Nanobody substitutions against a Bacillota serine aminopeptidase

The target is a family S33 serine aminopeptidase from Bacillota, and the sequence used may be one domain of it. The site comprises its N-terminal strand, a nearby loop and one face of a helix. All structures and binding outcomes described here are computational predictions, and none comes from an assay.

Target sequence: MYINEYGNPNNPKLILLAPMMISGANLYDLMSPYLKGDYFIIAPDQGGHGKAGAYISADDEYRQLKSYLTDKDYKDIKLVYGASLGVAVAWRLFWDSDFNLERAWFDGVIIFLGDITIRKMMVSLLFLCL

Starting nanobody (VHH) sequence: EVQLVESGGGLVQPGGSLRLSCAASGFTFSSYSMSWVRQAPGKGLEWIGRIYAGGGTDYNPSLKSLVTISRDNSKNTLYLQMNSLRAEDTATYYCAKDQPYIVKNEDPLLKIDYWGQGTTVTVSS

Co-folded model of the target and the binder:
Amino acid sequence: MYINEYGNPNNPKLILLAPMMISGANLYDLMSPYLKGDYFIIAPDQGGHGKAGAYISADDEYRQLKSYLTDKDYKDIKLVYGASLGVAVAWRLFWDSDFNLERAWFDGVIIFLGDITIRKMMVSLLFLCL
Amino acid sequence: EVQLVESGGGLVQPGGSLRLSCAASGFTFSSYSMSWVRQAPGKGLEWIGRIYAGGGTDYNPSLKSLVTISRDNSKNTLYLQMNSLRAEDTATYYCAKDQPYIVKNEDPLLKIDYWGQGTTVTVSS
Repeated sequence: MYINEYGNPNNPKLILLAPMMISGANLYDLMSPYLKGDYFIIAPDQGGHGKAGAYISADDEYRQLKSYLTDKDYKDIKLVYGASLGVAVAWRLFWDSDFNLERAWFDGVIIFLGDITIRKMMVSLLFLCL
Repeated sequence: EVQLVESGGGLVQPGGSLRLSCAASGFTFSSYSMSWVRQAPGKGLEWIGRIYAGGGTDYNPSLKSLVTISRDNSKNTLYLQMNSLRAEDTATYYCAKDQPYIVKNEDPLLKIDYWGQGTTVTVSS
């Protein structure tokens, strides 16, 4: 897992978990123009992306994310967003009582590589729920 | 259980070249980023560079022109090619396995999981 971080670590934490075909950095690039407010954004590149290791399982990917959050003492999470493959990891975070998660957003396959208008609408709706 | 065994160190003349090898065992080599680190006599640790599981590389900017990192996943072997060696490149060179996750732009020495015993390179005329 190769972890991209954006913004000031003292700001509320957003975790962006990308689908299989895009990196965490690419998901950030797609969503960041529509983010309103000051956040600390954690956008991991999961296994199978160039600077990440091989993808083994969602349990292994979550173990790596949990190790990172624990090592940084990031217990308060404002939002986890998961799309497709990313939902498997986001779901594990949602059920983990070690973290204070305010919101979870599980997205099927709509956000990636589709119509730009639909993608803009989905990201805008996510912000209204923050 | 994780073992990293460096080899290929020795005496080399200034301007010479040397290739170091690291034999890895006890983990799925192809799934992890690997680093090279060196320590000159009486100095601190200096991170040389990293090769990712996918074959991409990152180098210490001060050493970038001197070194090339490669890997052979079929042989569980990490390589460090050094060229145009100088007396200041005299050091013990360590093979290192990175932690499962890497944080972009974080101090790469903080992500080292396991170390080899090191191999000594002496650059002298």

In the starting model, the binder's CDR3 pairs with the target strand through backbone hydrogen bonds, from I102 to target M1 and I3 and from K104 to target I3. Binder P100, Y101, V103 and E106 meet the helix, while Y52 and D58 in CDR2 engage target K51 in the loop. Each design is built on and compared with the baseline, the best design so far, which is initially the starting nanobody.

1. Y52->W in CDR2 underperforms the baseline in silico by a wide margin. The tyrosine rests against target Y2 and K51, whereas the tryptophan design cannot be placed reliably on the target. The larger indole may fit this space poorly.

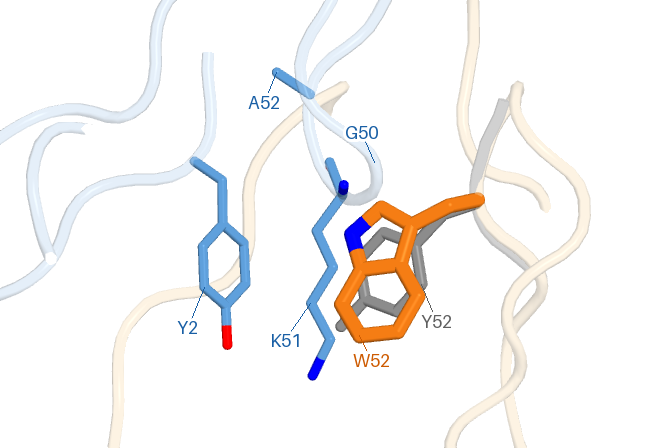
Y52->W laid onto the earlier pose near target Y2 and K51, with the old side chain gray, the new one orange and target residues blue. Each close-up shows one of several predicted models, with close polar atoms joined by dashes; the text counts only contacts that most of the models share.

2. Y101->F in CDR3 underperforms in silico. The tyrosine lies against target I3, S67 and Y68 and hydrogen-bonds to D71, but with phenylalanine the binding mode is uncertain. Since only the hydroxyl is removed, its bond to D71 probably helps anchor the ring.

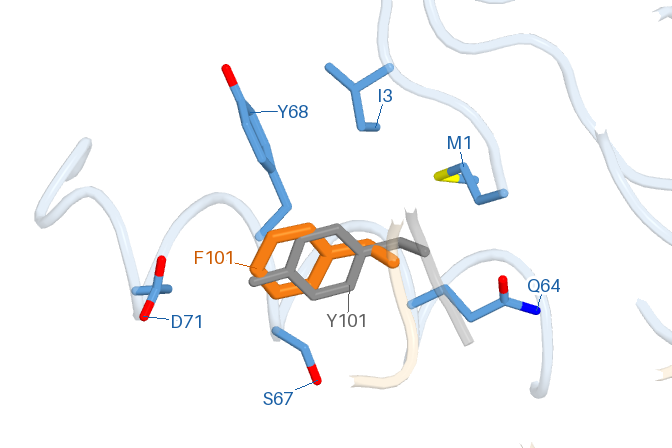
Y101->F with target I3, S67, Y68 and D71.

3. With K104->R + E106->D in CDR3, the design underperforms in silico. Arginine keeps the lysine's contact with target Y2 and backbone bond to I3, and also reaches N4. Aspartate retains the salt bridge to target K72 but sits near the like-charged E5. Repulsion there or the bulkier arginine could be responsible, as neither substitution is isolated.

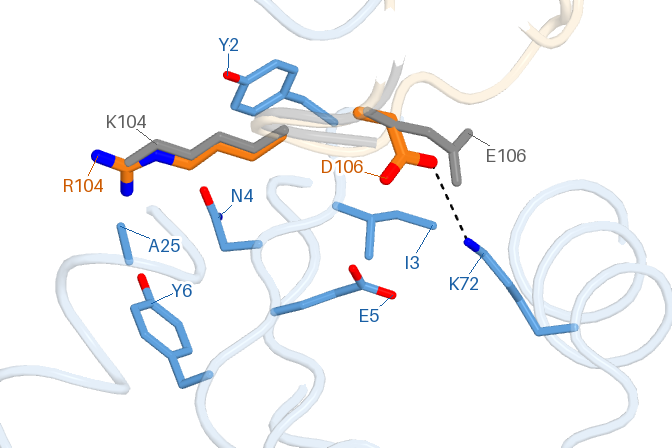
K104->R + E106->D with target Y2, I3, N4, E5 and K72.

4. K104->E underperforms heavily in silico. The lysine lies along target Y2 and bonds to I3 through its backbone, while glutamate yields no dependable model of the complex. Glutamate could form the same backbone bond, so the side chain seems to matter, perhaps because a negative charge is unwelcome on a strand bearing target E5.

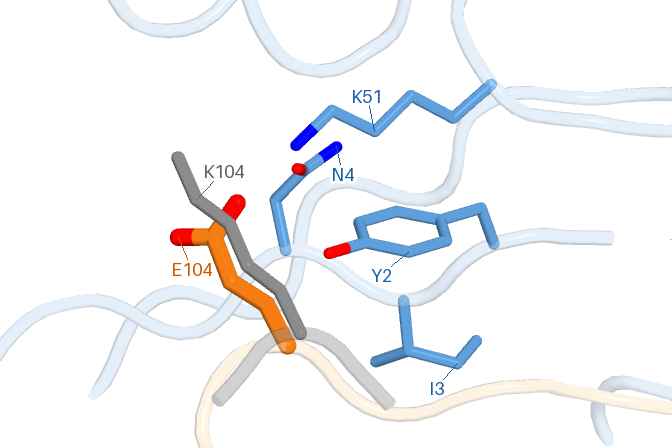
K104->E with target Y2, I3, N4 and K51.

5. The pair Y101->I + K104->L greatly underperforms the baseline in silico. The binder no longer has a clear placement, leaving in doubt the contacts of position 101 with the target helix and of position 104 with the strand. Aliphatic side chains supply neither the tyrosine's hydroxyl nor the lysine's charge, and either loss could contribute.

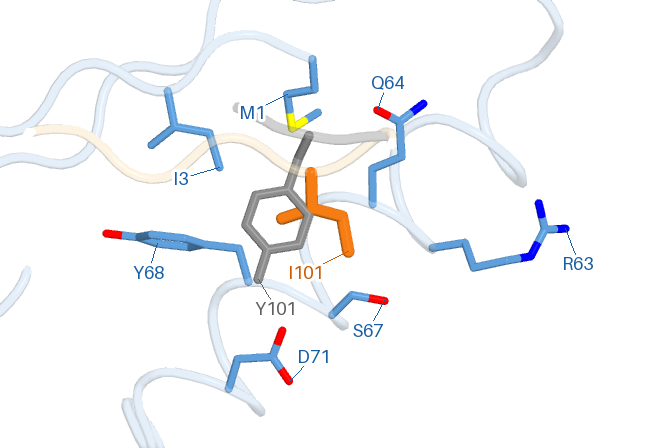
Y101->I laid onto the earlier pose near target I3, S67, Y68 and D71.

6. For S33->D + Y101->L, the underperformance in silico is large. Binder S33 in CDR1 has no stable target contact, whereas Y101 spans strand and helix, and the new complex is poorly defined. Loss of the tyrosine is a plausible cause, although the added CDR1 charge cannot be excluded.

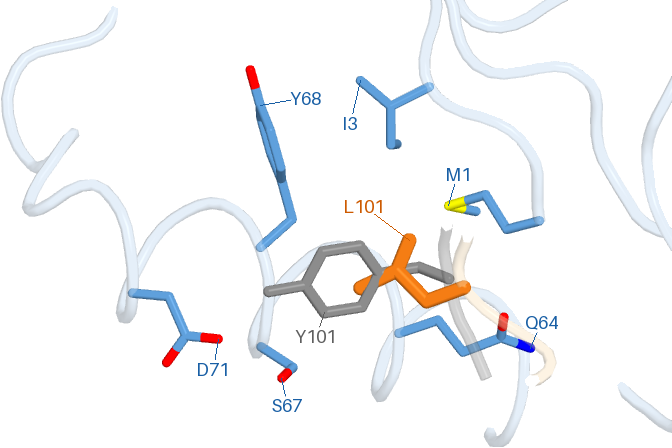
Y101->L with target I3, S67, Y68 and D71.

7. K111->Q in CDR3 outperforms the baseline in silico and is carried forward. Neither lysine nor glutamine touches the target consistently, so the contacts do not explain the gain. An indirect effect on loop shape or overall charge is possible.

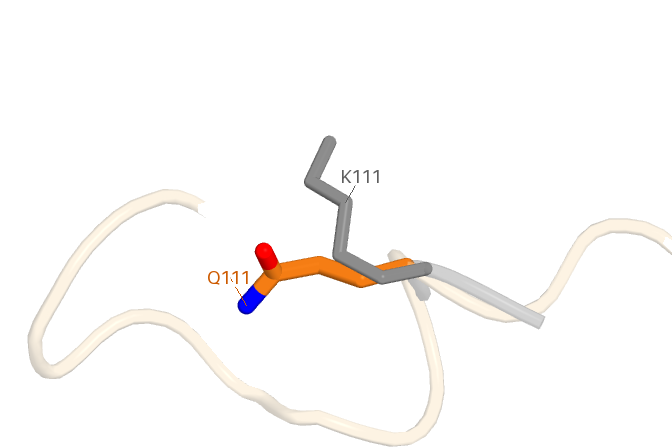
K111->Q, with no target residue near enough to be drawn.

8. K104->S underperforms the new baseline in silico. Here the lysine contacts target N4 as well as Y2. Serine keeps Y2 and the backbone pairing with I3, and adds hydrogen bonds to the backbone of target I3 and E5, but loses N4. The added bonds apparently do not make up for the lysine's reach or charge.

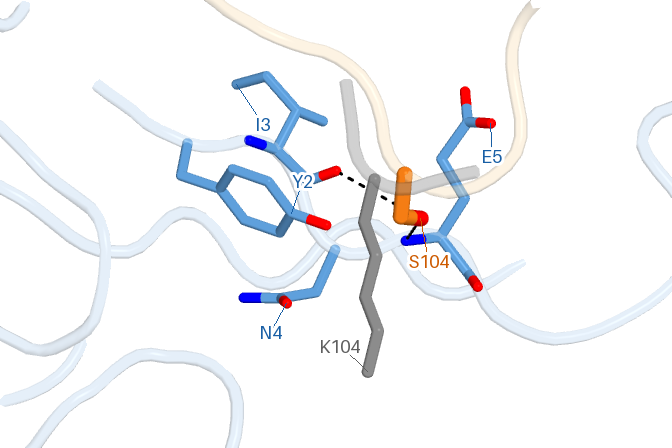
K104->S with target Y2, I3, N4 and E5.

9. The Y101->Q design underperforms sharply in silico. The baseline tyrosine is seated against target M1, I3, S67 and Y68 and bonds to D71, while glutamine leaves the binder's position unresolved. An amide can donate a hydrogen bond, but it probably cannot replace a broad, rigid ring that holds the donor in place.

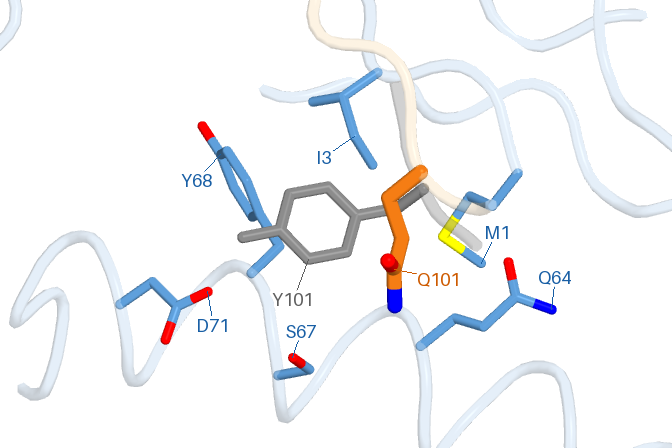
Y101->Q with target M1, I3, S67, Y68 and D71.

10. E106->R, a charge reversal in CDR3, underperforms in silico. Glutamate forms a salt bridge with target K72, whereas arginine pairs with target E5 and brings its positive charge close to K72. With both charges nearby, K72 appears to be the more useful partner.

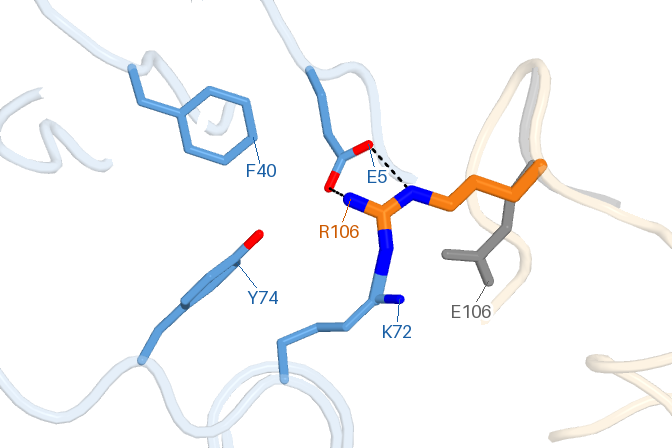
E106->R with target E5, F40, K72 and Y74.

11. D58->Y in CDR2 underperforms by a large margin in silico. The aspartate forms a salt bridge with target K51, and no trustworthy arrangement emerges with tyrosine. A bulky, neutral ring cannot reproduce that charge pair, which likely helps secure CDR2 to the target loop.

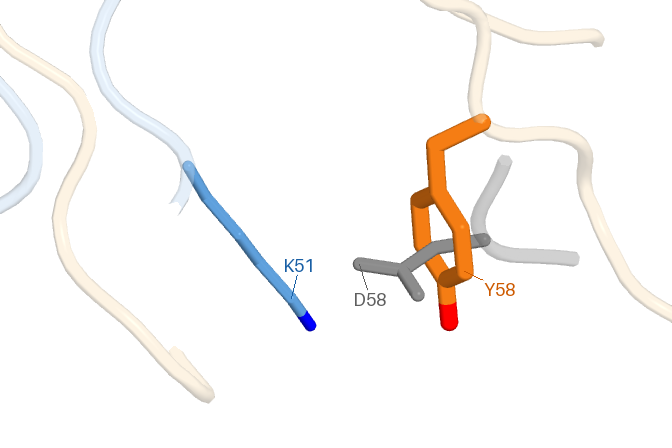
D58->Y with target K51.

12. Y52->W, now on the baseline containing Q111, underperforms in silico. This time the complex is defined: tryptophan keeps the tyrosine's contacts with target Y2 and K51, and binder Y101 gains packing against target D71. These contacts do not explain the decline, but both backgrounds favor tyrosine.

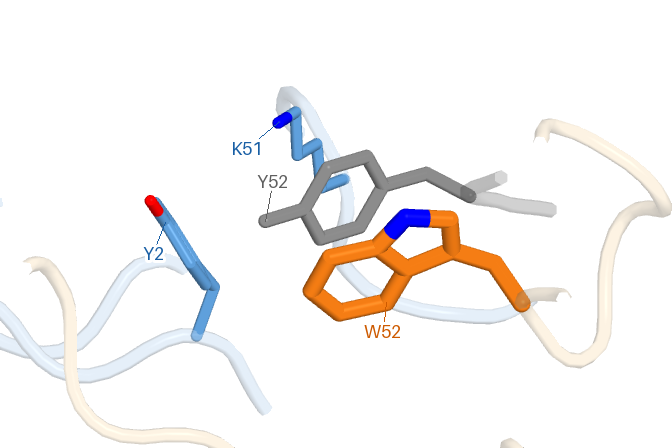
Y52->W with target Y2 and K51.

13. Combining D58->Y + V103->L gives a design that underperforms severely in silico. In the baseline, D58 pairs with target K51 and V103 in CDR3 nestles against target E5 and Y68, but the variant has no reliable placement. D58->Y alone causes a large decline in design 11, so little can be inferred about leucine.

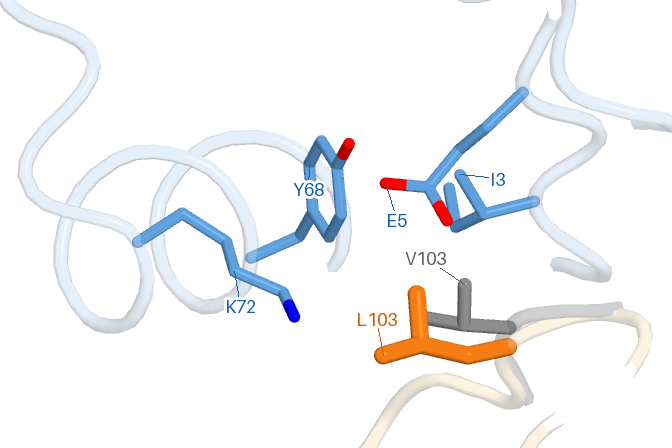
V103->L with target I3, E5, Y68 and K72.

14. With S31->Y + E106->D, the design outperforms the baseline in silico, and both substitutions are kept. In CDR1, serine only grazes target G53 and A54, whereas tyrosine lies against A54 and I56 and forms a backbone hydrogen bond with A54. Aspartate preserves the salt bridge to target K72 while approaching the like-charged E5. Fuller coverage of the target loop is the likelier source of the gain, but neither substitution is tested alone.

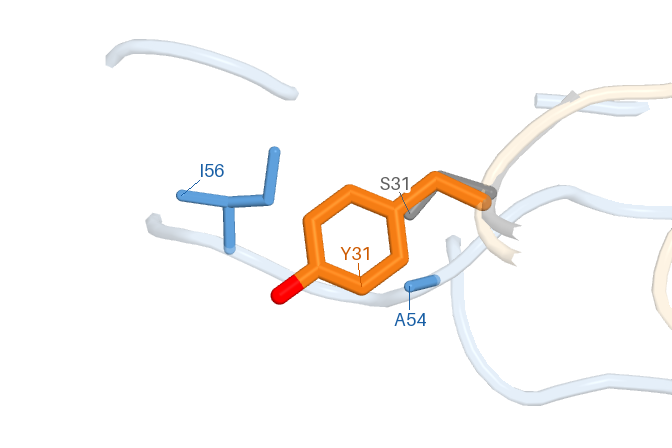
S31->Y with target A54 and I56.

15. Y52->R underperforms the updated baseline substantially in silico. Arginine trades the ring's packing against target Y2 and K51 for a hydrogen bond to the K51 backbone. Elsewhere, binder Y31 leaves target A54 and I56 for R63, V103 gains contact with target I3, and P100 loses a backbone bond to target M1 that the baseline has. This spread of changes suggests that Y52 helps orient the whole binder.

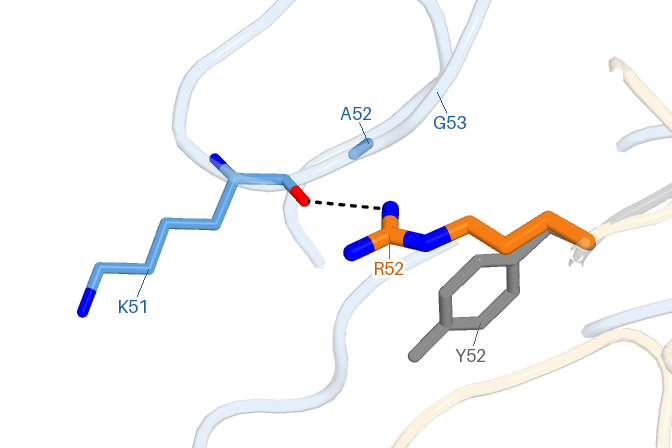
Y52->R, with the old binder laid onto the new pose, near target K51, A52 and G53.

16. The CDR2 pair Y52->W + D58->Q underperforms by a wide margin in silico. It alters both the ring that meets target Y2 and K51 and the acid that pairs with K51, and the resulting binding mode is unclear. Neutral glutamine cannot form the salt bridge, but tryptophan is unfavorable by itself, so their shares cannot be separated.

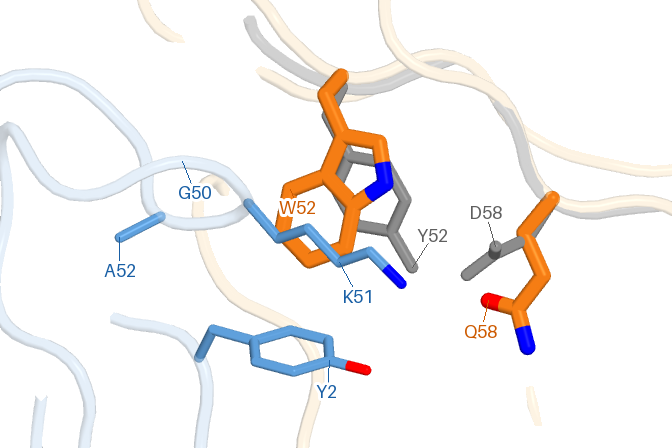
Y52->W + D58->Q laid onto the earlier pose near target Y2, G50, K51 and A52.

17. G54->N in CDR2 outperforms the baseline in silico and is retained. Glycine makes only marginal contact with target G50, while asparagine hydrogen-bonds to that residue's backbone. Binder Y101 also gains contact with target Q64. A short polar side chain plausibly suits this spot because the target glycine leaves its backbone accessible.

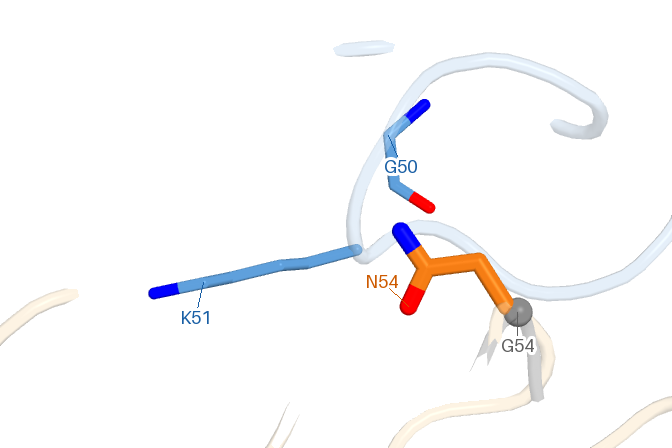
G54->N with target G50 and K51.

The best design overall is design 17, which carries S31->Y + G54->N + E106->D + K111->Q. It far outperforms the starting nanobody in silico, and its interface is predicted with confidence.

Final sequence: EVQLVESGGGLVQPGGSLRLSCAASGFTFSYYSMSWVRQAPGKGLEWIGRIYANGGTDYNPSLKSLVTISRDNSKNTLYLQMNSLRAEDTATYYCAKDQPYIVKNDDPLLQIDYWGQGTTVTVSS

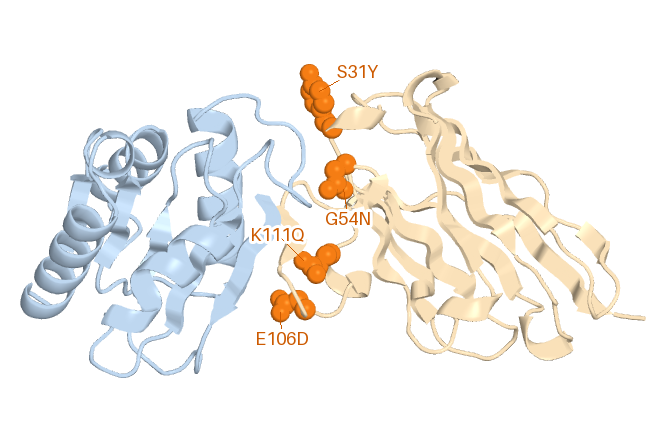
The final complex, with the target pale blue, the binder pale orange and the side chains that differ from the start as orange spheres.

The predictions favor a binder whose CDR3 pairs with the target's N-terminal strand through the backbones of P100, I102 and K104, with V103 resting against target E5 and Y68. Binder position 101 calls for tyrosine, whose ring spans strand and helix and whose hydroxyl reaches target D71. Lysine is preferred at binder position 104, an acidic residue at 106 to face target K72, and glutamine over lysine at 111, away from direct contact.

Along the target loop, the predictions favor binder Y52 and D58 around target K51, asparagine at 54 for the backbone of target G50, and probably tyrosine at 31 to cover target A54 and I56. They disfavor replacing binder Y101, placing tryptophan or arginine at 52, giving up the acid at 58, and reversing the charge at 104 or 106. Extra hydrogen bonds do not improve predicted binding where they displace existing packing. The better prospects appear to be small binder residues at the rim, where a larger side chain can add contact while the core stays intact.